Side-chain changes in a nanobody against a gammaproteobacterial nucleotidyl transferase domain protein

The target is a polymerase nucleotidyl transferase domain-containing protein from Gammaproteobacteria, and the sequence used may represent one domain of it. The site is largely helical and combines hydrophobic side chains with amides and charged groups. The binder is a 114-residue nanobody. All structures and binding outcomes here are computational estimates, and none has been measured.

Target sequence: MKTYFDSINDYIAPFLDEFWGRCQNKVALFVRGSAIAHGSKYAIKPLDIDILLFVHGDTESSSLISSEISKACRKAYPEIPSLDIKVVDCSIVNPEYMMSILLVSTTGKLLFGRNLALPICHFKEMQNELVRFSIDAAQSKLESVIKNTNPLIQKKRIPHLSKMILRIGGLMKIKEGFYTRSPSECALIMCELLPNLKESVSVILNSFNIETSEVVLFNSYIEVLRIIKCEIYYG

Starting nanobody: QVQLVETGGGLVQPGGSLRLSCTASGFTPSYNYLTWYRQAPGKQRELVAVIVVSSGGANYTDSVRGRFTISRDNTKNMVYLQMNSLKPEDTAVYYCNVDGGPSWGQGTQVTVSS

A model of the two together, with the target as the first chain:
């Protein structure tokens, strides 16, 4: 079956080849997420083309190159979604690295280098660390969203934060060998494991289809993060 | 368990000002947000203002933006809501909260009427 990435690869491949060639201490380059989702729905255009570069050591030089490549690609093909390139240091095994490996192992395609993908069973002992990492990332994002008053920036950031918060639930069955990024499946897991989240989780999930004020969403985000933190950190 | 006490409510004319205070006491391992909610008769409790503990960044519901200011005093475990240019629509019981938690105080009544 043809993915959205397959349909545009001829246009972006020169940029990805240049990126790979210029990066130092490179280990692997992956594409992941909705752009490579299988099925008859590959014509649905994703918001971004998610790319992960794994390097050994310094990420700063490759991050600068990634910004140049993404800008050049957007200038050449403005109708194609942006290349969203993340550079990950794989010389240190920490929750960020393991989260990145989980993402490419479940929704990734190797473009260049070593295949770093692992079966889900390798993550069972890491479930709580991955959940804690995701809570902290979501909390940091929420703090930034709360203090930002620019509505144009918020229109883009709020749906992303909603997904980040729901996706914490997708990590909570890794010990059972199950992982998902589907917002609806993540919501079901949260509500199953923590029934007192049901109202707030429903508000967040419905906000993808129903106009919902920022303050109502903030209230729901705060409550979900509090309850999950209490379960993971204190109880 | 966090114990919350709200004070500073009262009766005020439209255009007036009030300053609400909230004392948070009891065991709180850590918290990230301090909030003010309000509940008008027959309505659900709604978030009015939020302040991020680490940065002091704040946000407000649209109906109070520019008129209300949330602030805190770290040294006294106090959170405040300065309410200016009050309108009849601001009439409600006001509650503070920590991290949207399950503990609530009795609230403080704010009544704005001519």
């Amino acid at each position: 079956m043809k993915t959205y990435f397959d349909s545009i690869n001829d246009y972006i491949a020169p940029f990805l080849d240049e990126f790979w060639g210029r990066c130092q201490n490179k280990v692997a380059l992956f594409v992941r997420g909705s752009a490579i989702a299988h099925g008859s729905k590959y014509a649905i255009k994703p918001l971004d083309i998610d790319i992960l570069l794994f390097v050994h050591g310094d990420t700063e030089s490759s991050s600068l190159i990634s910004s140049e490549i993404s800008k050049a690609c957007r200038k050449a093909y403005p109708e194609i979604p942006s290349l969203d390139i993340k550079v990950v240091d794989c010389s240190i095994v920490n929750p960020e690295y393991m989260m990145s490996i989980l993402l490419v192992s479940t929704t990734g395609k190797l473009l260049f280098g070593r295949n770093l993908a692992l079966p889900i069973c390798h993550f069972k002992e890491m479930q709580n660390e991955l959940v804690r990492f995701s809570i902290d990332a979501a909390q940091s994002k929420l703090e930034s969203v709360i203090k930002n008053t620019n509505p144009l920036i918020q229109k883009k950031r709020i749906p992303h934060l909603s997904k980040m918060i729901l996706r914490i639930g997708g990590l909570m069955k890794i010990k059972e060998g199950f992982y998902t990024r589907s917002p609806s499946e993540c919501a079901l897991i949260m509500c199953e494991l923590l029934p007192n989240l049901k109202e707030s989780v429903s508000v967040i999930l419905n906000s993808f289809n129903i106009e919902t004020s920022e303050v109502v969403l903030f209230n729901s985000y705060i409550e979900v993060l509090r309850i999950i933190k209490c379960e993971i950190y204190y109880g | 368990q966090v114990q919350l006490v709200e004070t500073g409510g009262g009766l005020v004319q439209p255009g007036g000002s009030l300053r609400l205070s909230c004392t948070a006491s009891g065991f709180t391992p850590s918290y990230n947000y301090l909030t003010w909610y309000r509940q008008a008769p027959g309505k659900q409790r709604e978030l009015v203002a939020v302040i991020v503990v680490s940065s002091g960044g704040a946000n407000y519901t649209d109906s109070v933006r520019g008129r209300f200011t949330i602030s805190r005093d770290n040294t006294k475990n106090m959170v405040y809501l300065q309410m200016n240019s009050l309108k009849p629509e601001d009439t409600a019981v006001y509650y503070c909260n920590v991290d949207g938690g399950p503990s609530w105080g009795q609230g403080t009544q704010v009544t704005v009427s001519s």

Residues are numbered sequentially along each chain, without an antibody numbering scheme. The site mainly spans target residues Gln139 to Gln154 and Glu214 to Lys229. Every change is in the nanobody, and each mutant is made from and compared with the template, the best design so far.

Asp99Tyr, in CDR3, makes predicted binding far weaker. In the template, Asp99 hydrogen-bonds through its backbone to target Arg226, whereas the mutant cannot be placed reliably on the target. Tyrosine retains the backbone atoms, so the cause may be its bulk or the loss of negative charge near the arginine.

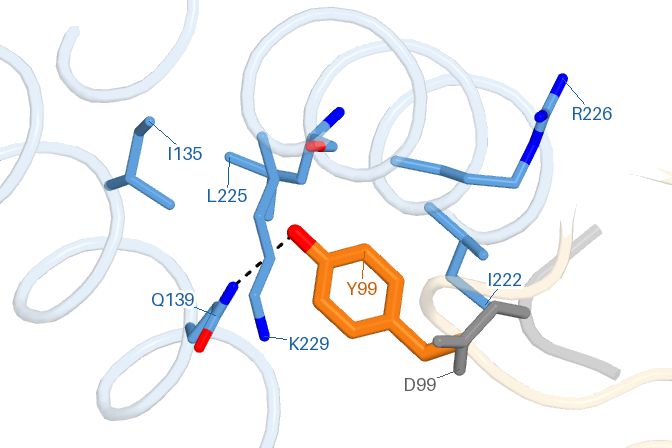
Asp99Tyr near target Gln139, Ile222, Arg226 and Lys229, with the old side chain gray, the new one orange and target residues blue, as in all close-ups. Here and below, any dashes link polar atoms that lie close in one sampled model; the text counts only contacts that most of the models share.

With Pro29Glu/Ala58Gly/Asn59Asp, the modelled interface deteriorates sharply, and no dependable complex emerges. In the template, Pro29 in CDR1 rests against target Tyr234, and Ala58 in CDR2 grazes target Ile146. Asn59 hydrogen-bonds to the Ile146 backbone and packs against Ile146 and target Phe218. Aspartate cannot donate a hydrogen bond as an amide can, but the effects of these changes cannot be separated.

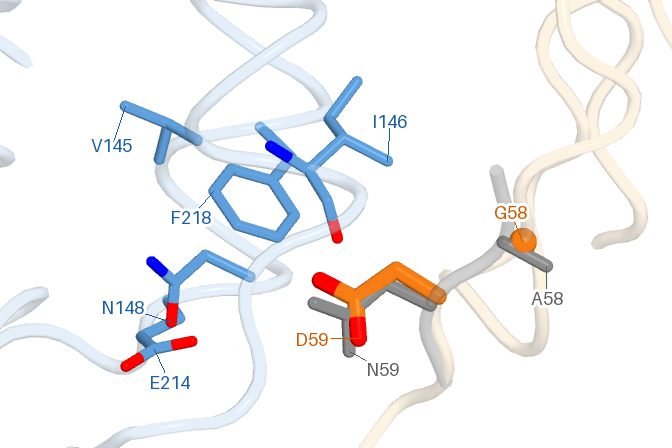
Asn59Asp and Ala58Gly near target Ile146, Glu214 and Phe218, with the mutant laid onto the template's pose.

Asp99Thr is expected to hurt binding greatly. The template's backbone bond to target Arg226 gives way to an uncertain binding mode. Because threonine is small, bulk alone is a poor explanation at position 99. Both threonine and tyrosine remove the carboxylate, which suggests that its charge, or its influence on the loop, matters.

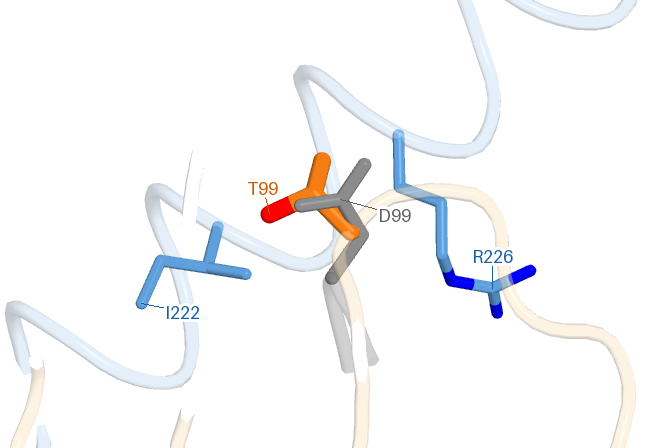
Asp99Thr beside target Ile222 and Arg226.

For Ser54Ile/Asn59Asp/Gly100Leu, predicted binding is much weaker, and the nanobody has no well-defined position. Isoleucine removes the hydroxyl that bonds Ser54 to target Glu143, and aspartate again replaces the amide beside target Ile146. Leucine adds bulk where the Gly100 backbone bonds to target Arg226. Any of these could be responsible.

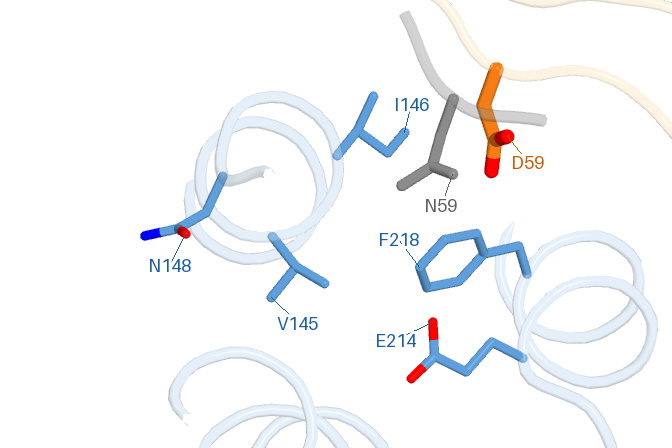
Asn59Asp beside target Val145, Ile146, Asn148 and Phe218.

Ser54Lys, in CDR2, makes predicted binding stronger. Serine hydrogen-bonds to target Glu143, while lysine only brushes that residue in this model, so the direct contacts do not explain the gain. Attraction between the positive amine and the glutamate, which needs no close packing, is a plausible reason. This mutant becomes the template.

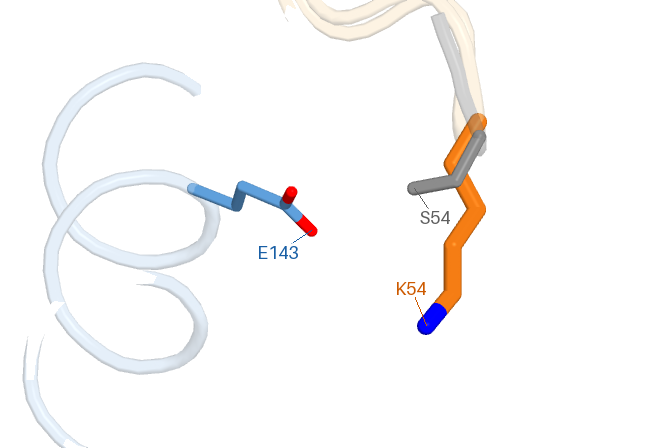
Ser54Lys beside target Glu143.

Gly100Ser leaves predicted binding essentially unchanged. In the Lys54 template, Gly100 lies only loosely against target Ile222 and Arg226. Serine packs on Ile222, hydrogen-bonds to target Asn219 and bonds through its backbone to Arg226. A small side chain appears to fit, but the added contacts bring no net benefit, and the template keeps glycine.

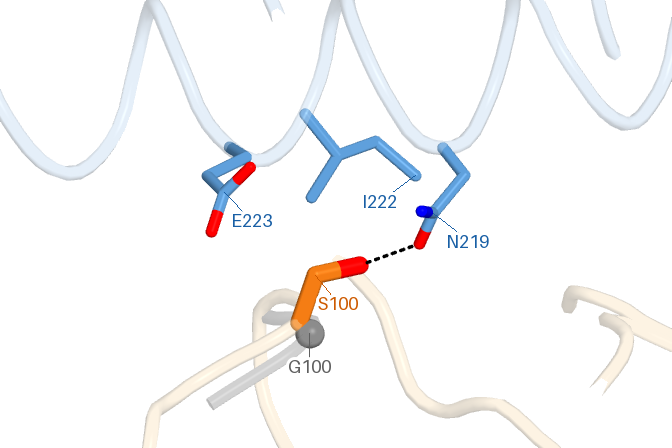
Gly100Ser beside target Asn219, Ile222 and Glu223.

The modelled interface deteriorates severely with Tyr33Asn/Ser55Asp/Asp99Tyr, which yields no trustworthy arrangement of the chains. In the template, Tyr33 in CDR1 hydrogen-bonds to target Gln139 and packs against Gln139, Leu142, Glu143, Ile146 and Ile222, a surface that asparagine is probably too small to cover. Ser55 only skims target Lys147. Asp99Tyr, which alters a residue now packed against target Arg226, was already very damaging alone, so the cost of the other changes is unknown.

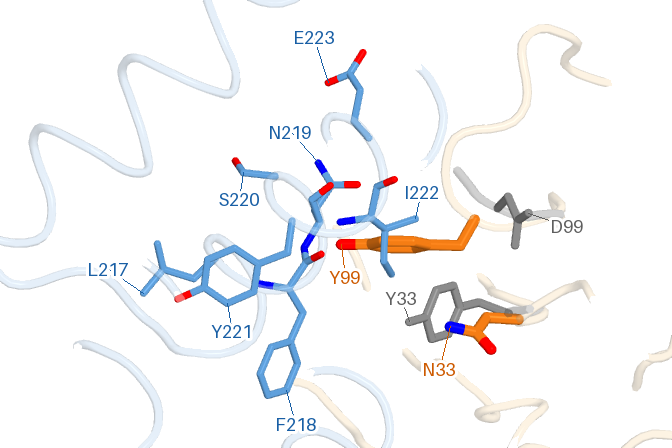
Asp99Tyr and Tyr33Asn with target Phe218, Asn219, Ile222 and Glu223, the mutant laid onto the template's pose.

Asn32Lys/Ala58Val/Gly101Tyr is expected to hurt substantially, and its placement on the target is unresolved. In the template, Asn32 packs against target Gln139, while Ala58 and Gly101 make marginal contact with target Ile146 and Arg226, respectively. Every replacement is larger, and lysine may also be repelled by nearby target Lys229. Neither explanation is isolated here.

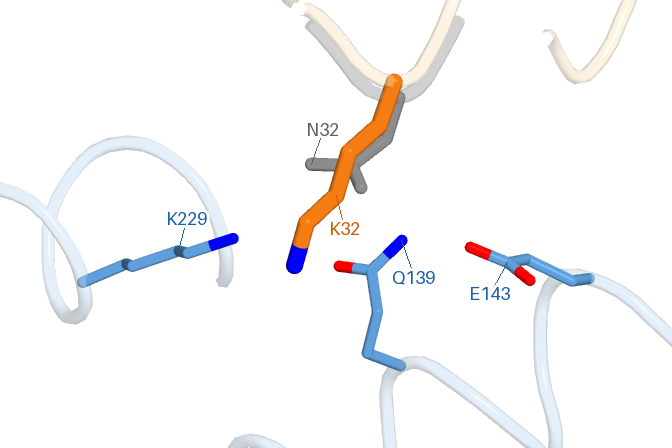
Asn32Lys near target Gln139, Glu143 and Lys229, with the mutant laid onto the template's pose.

Predicted binding is far weaker for Val52Asn/Ser55Gly/Asn59Ser, with no convincing complex to inspect. Val52 normally packs against target Glu143 and Ile146, and asparagine makes that contact polar. Serine at 59 may be too short to reach the Ile146 backbone, and glycine at 55 may loosen CDR2. The loss belongs to the combination.

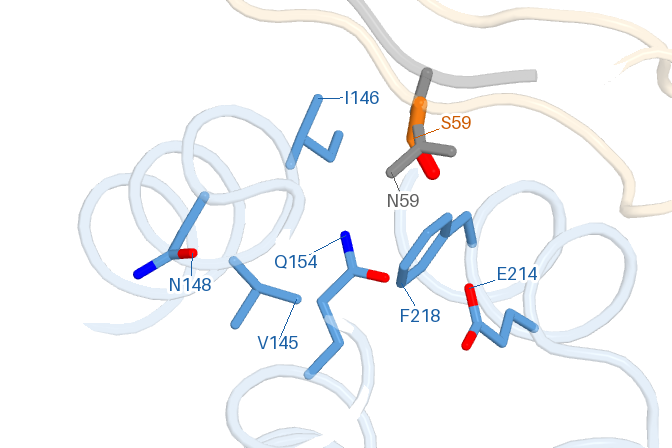
Asn59Ser near target Ile146, Asn148, Gln154 and Phe218.

Val52Leu/Asn59Asp/Gly100Tyr also weakens predicted binding greatly and leaves the binding mode uncertain. Leucine keeps position 52 hydrophobic but changes its shape against target Ile146, and tyrosine puts a large ring near target Ile222 and Arg226. Asn59Asp recurs in these heavily weakened combinations, which makes it a suspect, although it is never tested alone.

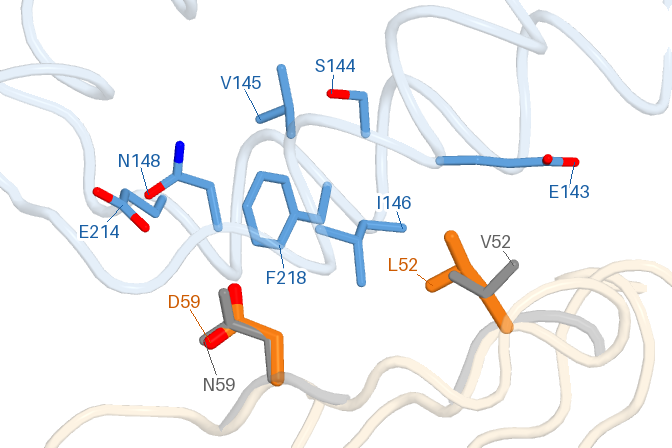
Asn59Asp and Val52Leu near target Glu143, Ile146 and Phe218, with the mutant laid onto the template's pose.

With Asn32Gln, the modelled interface deteriorates markedly. Asparagine simply packs against target Gln139, whereas the longer glutamine hydrogen-bonds to Gln139 and target Lys229. Meanwhile the nanobody's Tyr33 loses both its hydrogen bond and its packing with Gln139. The new bonds may therefore come at the expense of a neighbor's fit.

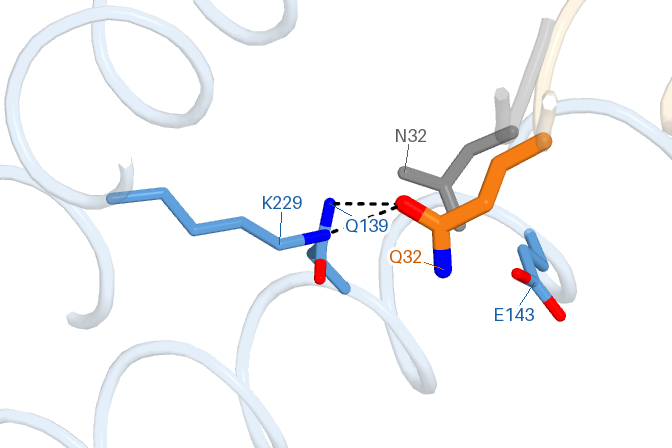
Asn32Gln beside target Gln139, Glu143 and Lys229.

Asn32Ala is expected to hurt binding considerably. Alanine makes only glancing contact with target Gln139 and Glu143, giving up asparagine's packing, and the backbone bond to target Arg226 moves from the nanobody's Asp99 to Gly100. Since both a longer and a shorter side chain fare badly, position 32 seems to depend on asparagine's particular size and shape.

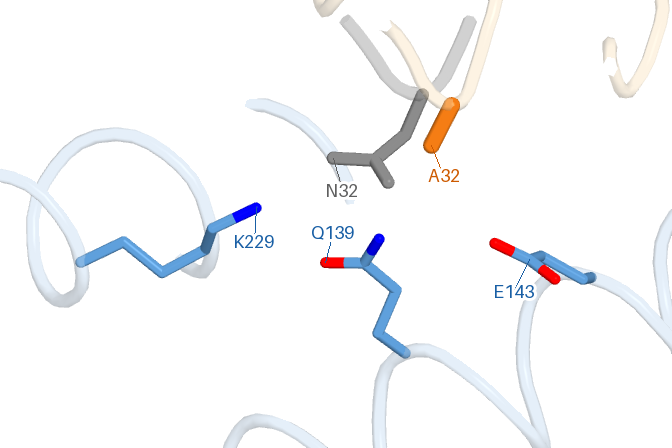
Asn32Ala beside target Gln139, Glu143 and Lys229.

Predicted binding is weaker with Asp99Glu. Aspartate packs against target Arg226 and bonds to it through the backbone, while glutamate is only at the fringe of Arg226 and target Ile222. The penalty is milder than those of tyrosine and threonine on the starting design. This is consistent with negative charge being useful here and the shorter side chain fitting better.

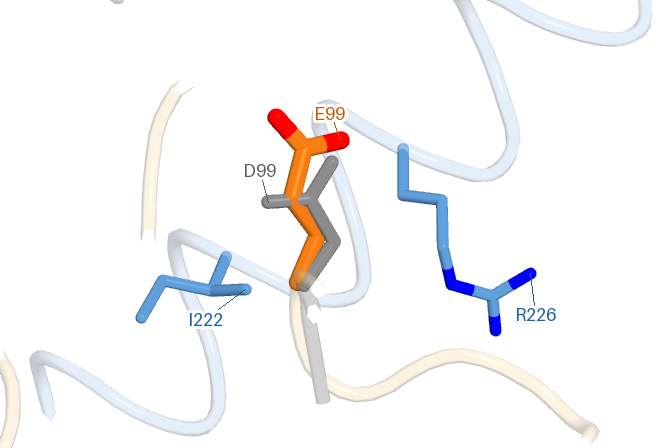
Asp99Glu beside target Ile222 and Arg226.

Asn59Tyr causes a large deterioration of the modelled interface, and no reliable orientation is found. It removes the amide that bonds to the target's Ile146 backbone and sits against Ile146 and Phe218. A ring might seem suited to these hydrophobic neighbors, but this single change suggests that the spot favors a compact amide.

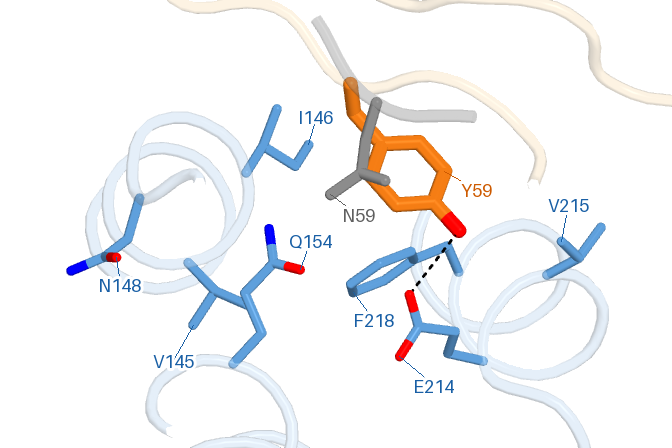
Asn59Tyr among target Val145, Ile146, Glu214, Val215 and Phe218.

Gly101Glu is expected to hurt binding. Glycine has only slight contact with target Arg226, and glutamate packs against it, an apparently favorable pairing of charges. However, the backbone bond to Arg226 again shifts from the nanobody's Asp99 to Gly100. A disturbance of CDR3 may outweigh the new contact.

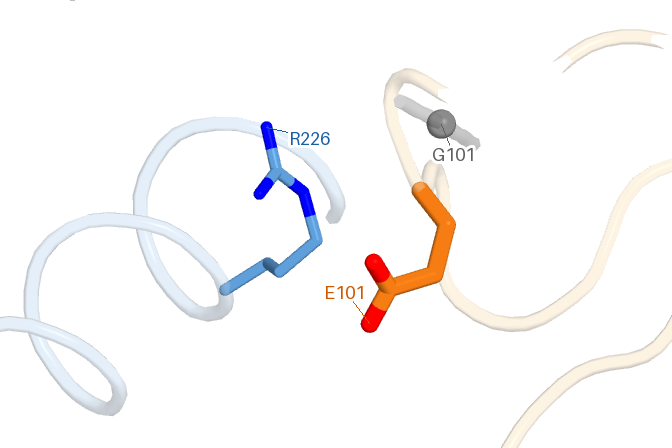
Gly101Glu beside target Arg226.

For Val50Asn, predicted binding is very much weaker, and the complex cannot be modelled with confidence. Val50 in CDR2 packs against target Ile146 in the template. Asparagine is similar in size but polar, so the likely cost is an amide pressed against a hydrophobic side chain that offers no hydrogen-bonding partner.

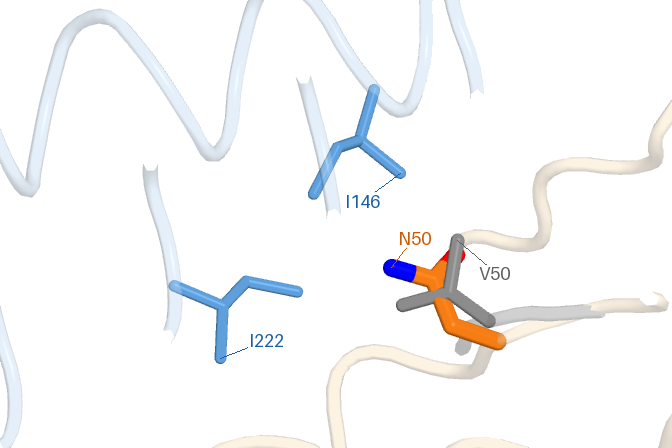
Val50Asn near target Ile146 and Ile222, with the mutant laid onto the template's pose.

With Tyr33Phe/Gly100Ala/Gly101Gln, the modelled interface improves. Phenylalanine loses tyrosine's hydrogen bond to target Gln139 but keeps its packing against Gln139, Leu142, Glu143, Ile146 and Ile222, and the nanobody's Asn32 now bonds to Gln139. Ala100 replaces glycine's loose contacts with packing on target Ile222 and Glu223 and a backbone bond to Arg226. Gln101, like glycine, scarcely meets Arg226. Closer packing at position 100 may contribute, but Ser100 added contacts without benefit, and no single change can be credited. All three are carried forward.

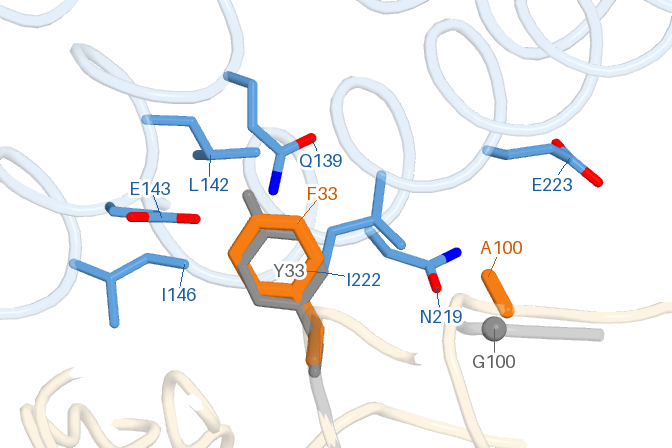
Tyr33Phe and Gly100Ala among target Gln139, Leu142, Ile146, Ile222 and Glu223.

The best design overall is Tyr33Phe/Ser54Lys/Gly100Ala/Gly101Gln. Its predicted binding is far stronger than that of the starting nanobody, and its interface is modelled with confidence. In this model Lys54 forms a salt bridge with target Glu143, supporting the electrostatic reading of that change.

Final nanobody: QVQLVETGGGLVQPGGSLRLSCTASGFTPSYNFLTWYRQAPGKQRELVAVIVVKSGGANYTDSVRGRFTISRDNTKNMVYLQMNSLKPEDTAVYYCNVDAQPSWGQGTQVTVSS

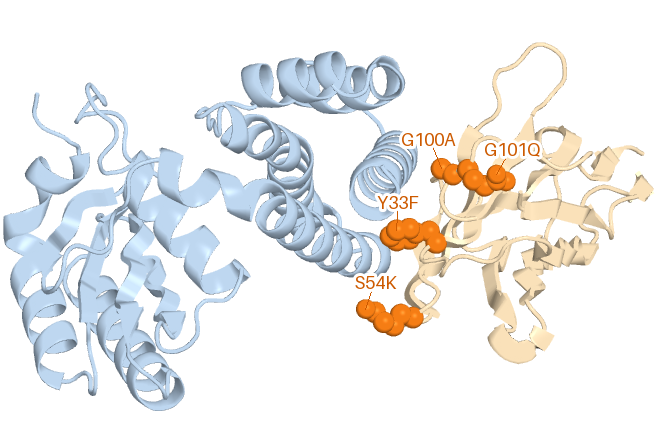
The final complex, with the target pale blue, the nanobody pale orange and side chains that differ from the start as orange spheres.

The predictions favor a binder that covers the target's hydrophobic patch of Leu142, Ile146, Phe218 and Ile222 with closely fitting side chains. The best design uses an aromatic ring at 33, where the hydroxyl appears dispensable, and valines at 50 and 52. Asparagine is favored at 59, bonding to the Ile146 backbone, and at 32, against Gln139. Framework residues Tyr37, Leu47 and Thr61 engage target Val215 and Asn219, though they were never varied.

Around this patch, the predictions favor lysine at 54 opposite target Glu143 and aspartate at 99 near target Arg226. Position 100 accepts glycine, serine or alanine, while larger residues there appear only in unfavorable combinations. The models argue against a polar side chain at 50, a bulky ring at 59, lengthening or shortening Asn32, lengthening or neutralizing Asp99, and glutamate at 101. An added hydrogen bond or charge pair is not expected to help if it unsettles the contacts beside it.